Researcher: How does a helical binder grip a β-sheet face where greasy side chains lie among polar and charged ones? The target is a beta-hydroxyacyl-ACP dehydratase from a Planctomycetota bacterium.

Target sequence: MVDRAIWVSEDRLQCMGVKHCRDDEFWVKCHIPGRPIFPGVLQIEASAQLSSWLFRTRYPALGFLGFMRCDNVIFRGQVVPGDSFYMLIKEVSANPKRFVSDVQGLVNNKLVFEARVTGFAM

Starting minibinder: MSPREELRQMRIHLSLGLNILDGLLAGMSEAEIFAKYAKTPEERAAFKALVRIAKRQMKKNKGKSKQELDEIVAEAVFRYSEKQQARERARRQ

A model of the two together, with the target as the first chain:
Amino acid sequence: MVDRAIWVSEDRLQCMGVKHCRDDEFWVKCHIPGRPIFPGVLQIEASAQLSSWLFRTRYPALGFLGFMRCDNVIFRGQVVPGDSFYMLIKEVSANPKRFVSDVQGLVNNKLVFEARVTGFAM
Amino acid sequence: MSPREELRQMRIHLSLGLNILDGLLAGMSEAEIFAKYAKTPEERAAFKALVRIAKRQMKKNKGKSKQELDEIVAEAVFRYSEKQQARERARRQ
């Protein structure tokens, strides 16, 4: 779901990635006719995947991440085909079994999405 | 600085840096860009450095698409933001 990780901080507690929303993607067909919107659940999924990726660079998983939880989810604007969805990640706490990250999504240089994501390693 | 404040600072620097790039590509003067986008003291303090970054990357990357240039500038902006966070931590000690 993430096209690129553009930047990772030296301490690997922060990163930024991007998802380029194309009009030929599967979710474009599954939305309201004439007004395709990048679904909020996929915004959550993309930011969770990037958060998990950042965590794993410091805690190589022995297995798969089993559960993800998100809290304080706010959608502040729509994301449409042609938009680039930038994701800013800040890991706020972690141990080998779980992480908690704050995430922000931006389009057209404006905040459109925020959440706190918790992932659990199994 | 708290993790929430660090995330906010990163976001402010990214948004300003990319707005500066868009303004420069649209032929706006630096004064016009400043008046339009540098609204807070934090944005004003970062403005000159981020203009320098955007101009350097525009010159180095003349053959790149807008999408590629945005990503290149965004990376450079985050390196700047990381340095500012390190300076702030050093001053508090």

Modeller: It has to cover the nonpolar surface while giving partners to the polar groups it buries, here using its first and fourth helices. Every structure and binding change we discuss is a computational prediction, not an observation.

Researcher: Each trial mutates the parent sequence, the best binder so far. How is predicted binding affected by E6K with F78R?

Modeller: Very negatively. In the parent, binder Glu6 on the first helix forms a salt bridge with target Lys90, and Phe78 on the fourth lies against target Trp7, Met16 and Leu88. The variant has no reliable placement. Charge repulsion and a charge in a greasy patch are both plausible causes.

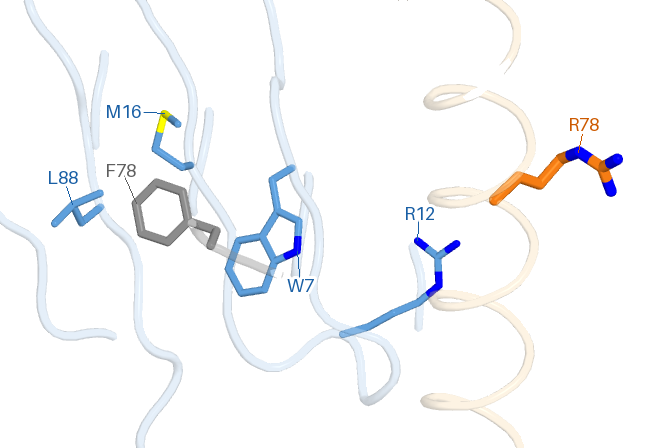
F78R laid onto the parent's pose near target Trp7, Arg12, Met16 and Leu88, with the old side chain gray, the new orange and target residues blue. Dashes in these pictures mark polar contacts in a single prediction; some don't hold up in repeat predictions, and the text doesn't count them.

Researcher: Does L7F sacrifice predicted binding strength?

Modeller: Yes. Binder Leu7, on the first helix, rests against target Leu88, Lys90, Asp102 and Gln104. Phenylalanine also reaches Ile89 and Val103, but contacts shift elsewhere, and binder Gln85 loses its hydrogen bond to target Gln14. The ring may be nudging the binder out of position.

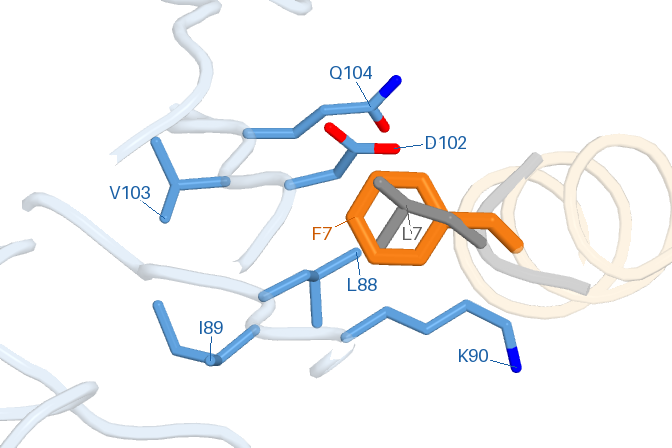
L7F with target Leu88, Ile89, Lys90, Asp102, Val103 and Gln104.

Researcher: How does F78L look for binding?

Modeller: Very promising: predicted binding improves greatly, and this becomes the parent. Leucine keeps the ring's partners, target Trp7, Met16 and Leu88. Binder Leu14 now meets Leu88 in place of binder Arg11, and binder Asp22 gains a hydrogen bond to target Asn109. A smaller hydrophobic side chain probably lets both helices settle better.

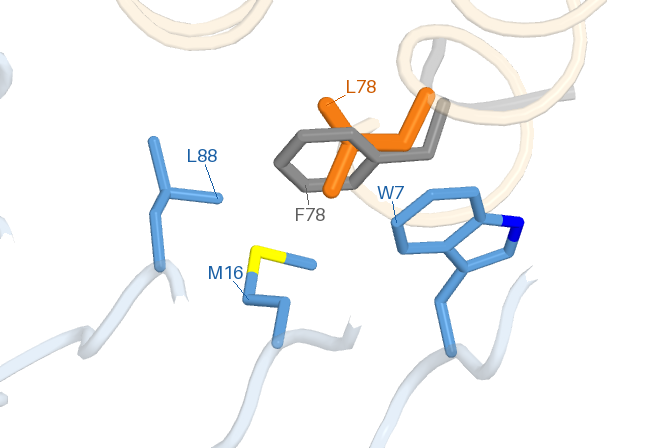
F78L with target Trp7, Met16 and Leu88.

Researcher: Is Q67N better, worse or the same as the parent?

Modeller: About the same in the prediction, so the parent stays. Binder Gln67, on the fourth helix, touches target His20 and hydrogen-bonds to it. The shorter asparagine keeps the touch without the bond, which suggests the bond is dispensable.

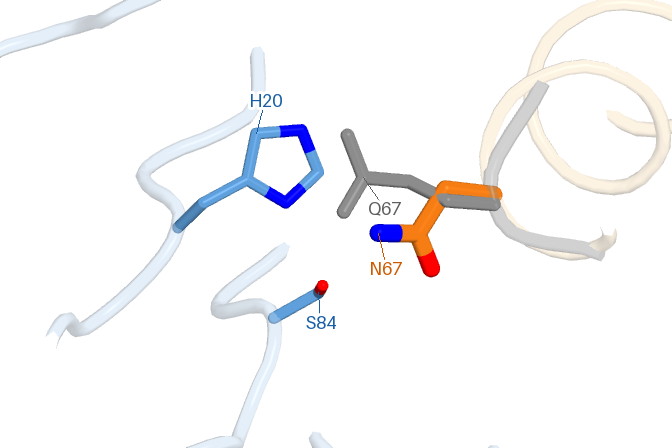
Q67N with target His20 and Ser84.

Researcher: How is binding affected by E71S with L78F?

Modeller: Very negatively, the model says, and it finds no convincing pose. Binder Glu71, on the fourth helix, makes a salt bridge with target Arg4, touches Ile6 and hydrogen-bonds to His20. Serine is uncharged and probably too short for that. But restoring Phe78 also undoes the earlier gain, so serine cannot take all the blame.

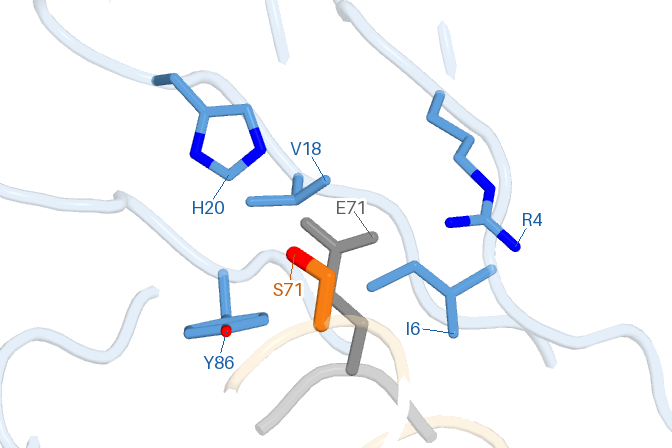
E71S with target Arg4, Ile6, Val18, His20 and Tyr86.

Researcher: Does Q67A sacrifice binding strength?

Modeller: Yes, predicted strength drops. Alanine loses steady contact with target His20 altogether. Since asparagine is tolerated, reaching the histidine seems to matter more than hydrogen-bonding to it.

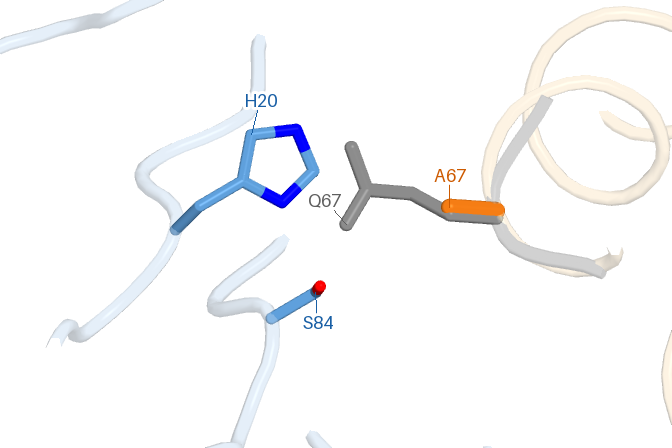
Q67A with target His20 and Ser84.

Researcher: How does R11Q look?

Modeller: Unremarkable, with predicted binding about unchanged, so we keep Arg11. This first-helix arginine hydrogen-bonds to target Gln104 and lies across Leu106 and Leu111. Glutamine drops the bond but touches all of them, plus Leu88. Apparently the positive charge is optional if a long side chain covers the leucines.

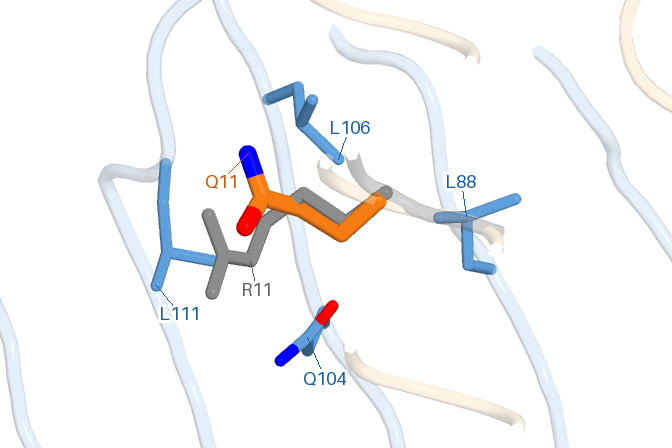
R11Q with target Leu88, Gln104, Leu106 and Leu111.

Researcher: Is D22E with Q85E better, worse or the same?

Modeller: Worse, as modelled. Binder Asp22 on the first helix hydrogen-bonds to target Asn109, and Gln85 on the fourth to target Gln14. Neither glutamate holds a steady contact. One mutation adds length and the other swaps an amide for an acid, and either could account for the decline.

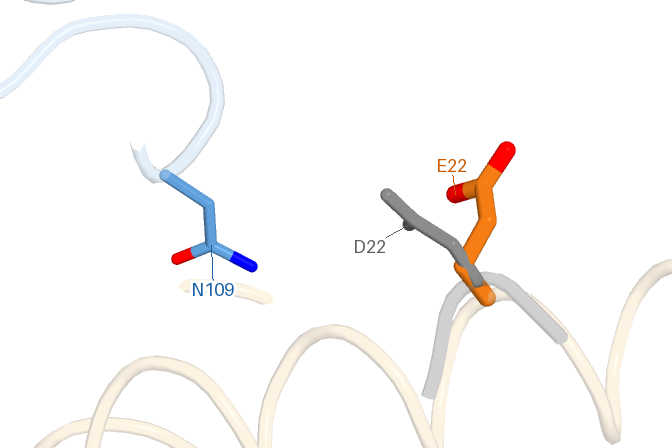
D22E with target Asn109.

Researcher: How is predicted binding affected by L18E?

Modeller: Very negatively. Binder Leu18, on the first helix, leans against Asn109 in a target loop, and with glutamate no dependable pose emerges. That modest contact hardly explains so large a loss, though partly burying a carboxylate could be costly.

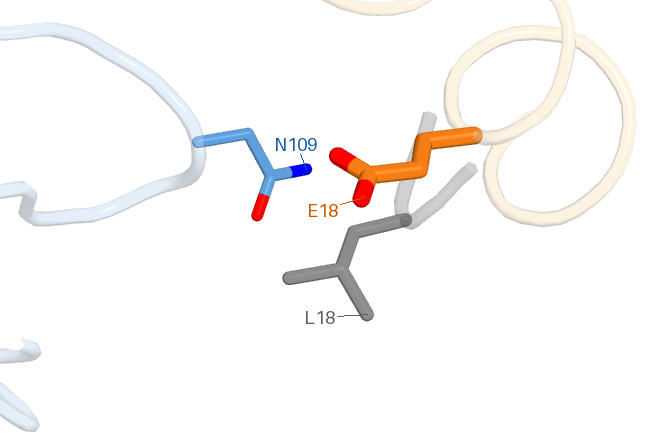
L18E laid onto the parent's pose beside target Asn109.

Researcher: Does L78Y sacrifice binding strength?

Modeller: Yes, a great deal in the prediction. Tyrosine keeps target Trp7, Met16 and Leu88 and even hydrogen-bonds to the backbone of Cys15. Meanwhile, binder Gln67 loses its bond to target His20, and binder Glu71 leaves target Ile6. As with phenylalanine, aromatic bulk seems to seat the helix less well, despite the extra contacts.

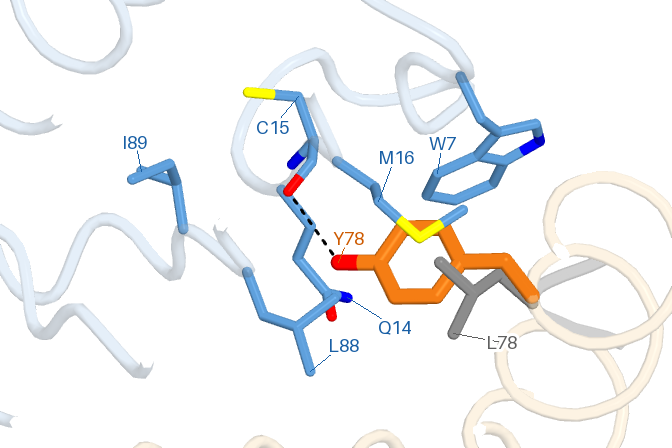
L78Y with target Trp7, Gln14, Cys15, Met16, Leu88 and Ile89.

Researcher: How does Q67R with S81N look?

Modeller: Promising: predicted binding improves, and both mutations enter the parent. Binder Arg67 touches and hydrogen-bonds to target His20, as glutamine does. Further along the fourth helix, Ser81 has no steady contact, while Asn81 grazes target Gln14. Binder Glu6 gains a hydrogen bond to Gln14, and binder Leu78 lets go of target Leu88. These small shifts do not reveal which mutation helps.

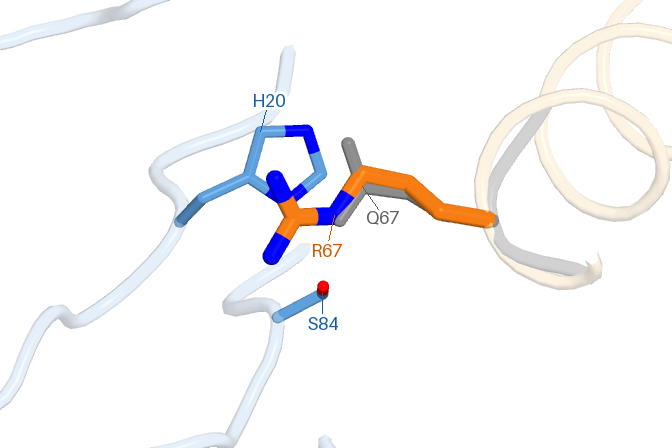
Q67R with target His20 and Ser84.

Researcher: Is E6D with L78A better, worse or the same as this parent?

Modeller: Far worse by prediction, with no trustworthy pose. Aspartate shortens the binder side chain that reaches target Gln14 and Lys90, while alanine removes most of the one covering target Trp7 and Met16. A gap in that hydrophobic patch is a plausible cause, but the mutations come together.

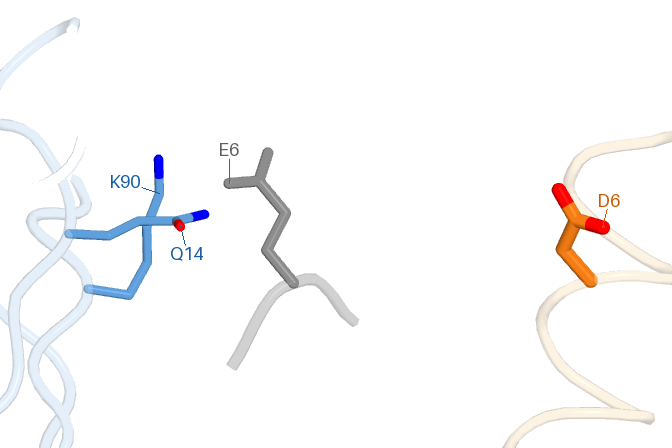
E6D laid onto the parent's pose near target Gln14 and Lys90.

Researcher: How is binding affected by R11E?

Modeller: Very negatively in the model, which cannot place the binder with confidence. The parent's arginine engages target Gln104, Leu106 and Leu111. Similarly sized glutamine is tolerated, so I infer that negative charge is the problem beside those leucines.

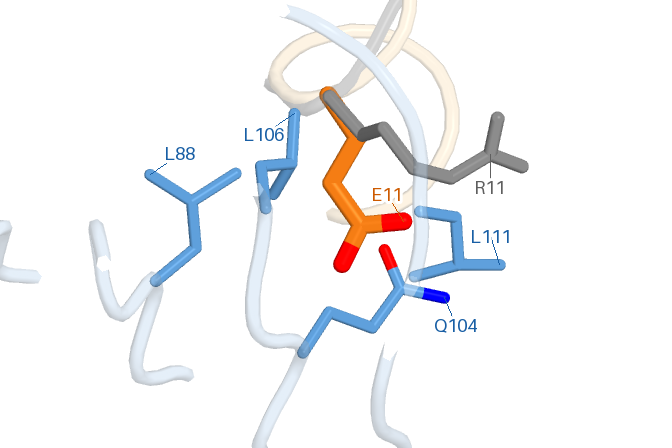
R11E laid onto the parent's pose near target Leu88, Gln104, Leu106 and Leu111.

Researcher: Does R11V with R79F sacrifice binding strength?

Modeller: Yes, predicted strength falls sharply. Binder Val11 touches target Leu88 and Leu106 but no longer reaches Gln104 or Leu111. On the fourth helix, Arg79 lies against target Trp7, whereas Phe79 finds no lasting partner. Both mutations add hydrophobicity yet give up contacts, and their effects cannot be separated.

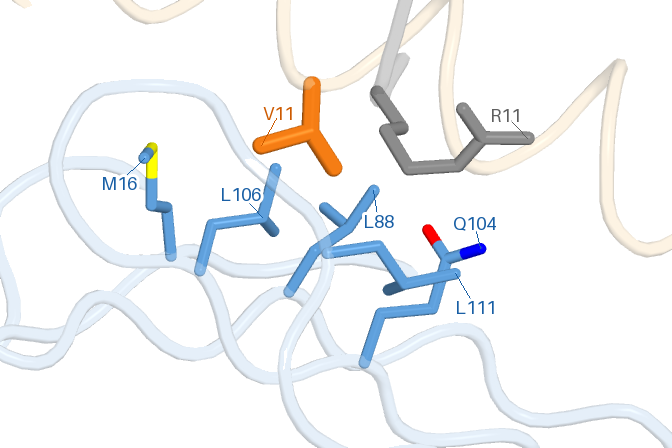
R11V with target Met16, Leu88, Gln104, Leu106 and Leu111.

Researcher: How does E71T with E82K look?

Modeller: Poor; predicted binding deteriorates. Binder Thr71 keeps target Ile6 but loses Arg4 and His20. Binder Glu82, on the fourth helix, hydrogen-bonds to the backbone of target Glu10, despite their like charges. Lysine trades that for a salt bridge with target Asp11 and contact with Gln14, still touching Trp7 and Ser9. Losing Glu71's polar partners may outweigh any benefit, though neither mutation is isolated.

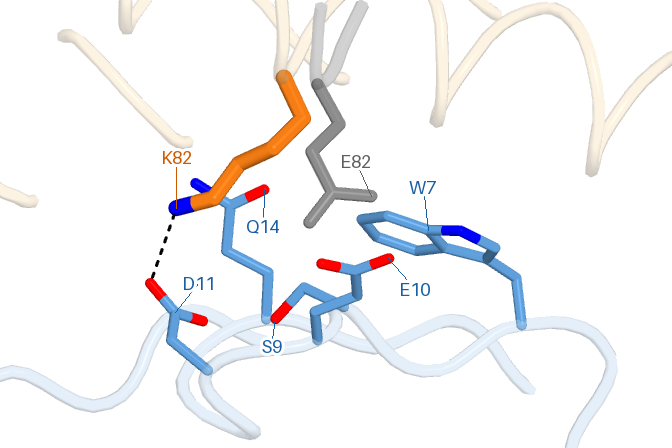
E82K with target Trp7, Ser9, Glu10, Asp11 and Gln14.

Researcher: Is E6D with L14Y better, worse or the same?

Modeller: About the same in predicted binding, so the parent stays. Binder Asp6 keeps the salt bridge with target Lys90 but loses Gln14. On the same helix, Tyr14 keeps leucine's contact with target Met16 and exchanges Leu88 for Leu106. Unless tyrosine compensates, aspartate is tolerated, which points toward L78A as the earlier pair's problem.

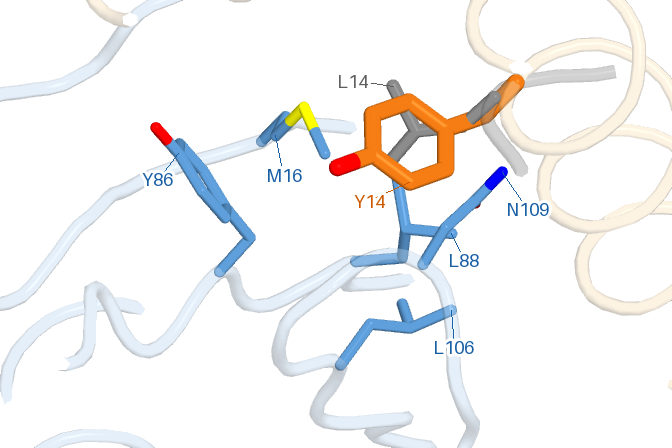
L14Y with target Met16, Tyr86, Leu88, Leu106 and Asn109.

Researcher: Which design comes out best, and what does this target want?

Modeller: The one carrying F78L, Q67R and S81N, predicted to bind far better than the start, with a confidently modelled interface.

Final minibinder: MSPREELRQMRIHLSLGLNILDGLLAGMSEAEIFAKYAKTPEERAAFKALVRIAKRQMKKNKGKSKRELDEIVAEAVLRYNEKQQARERARRQ

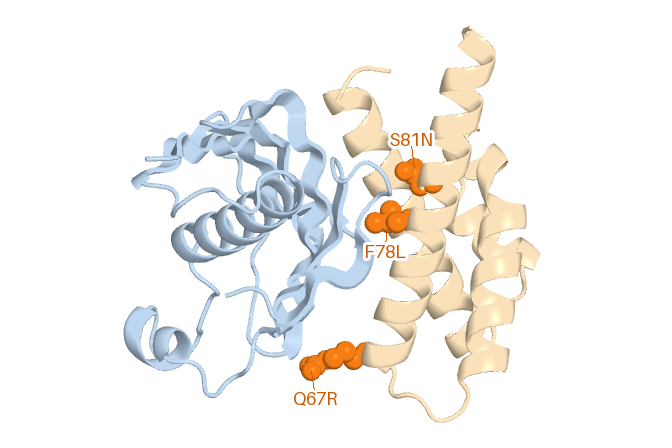
The final complex, with the target pale blue, the binder pale orange and side chains that differ from the start as orange spheres.

Modeller: The predictions favor moderate hydrophobic bulk. Binder position 78 does best with leucine against target Trp7 and Met16, and position 7 prefers leucine to phenylalanine beside target Leu88. Position 18 favors leucine over glutamate at target Asn109. Position 11 suits arginine or glutamine across target Gln104, Leu106 and Leu111, and position 67 needs enough length to reach target His20, with Arg67 and Asn81 favored as a pair.

With less certainty, because the evidence comes from paired mutations, they favor an acid at binder position 6 for target Lys90, Glu71 for target Arg4 and His20, and keeping binder Asp22, Arg79 and Gln85. They argue against aromatic rings at 7 and 78, glutamate at 11 or 18, alanine at 67, and probably alanine or arginine at 78.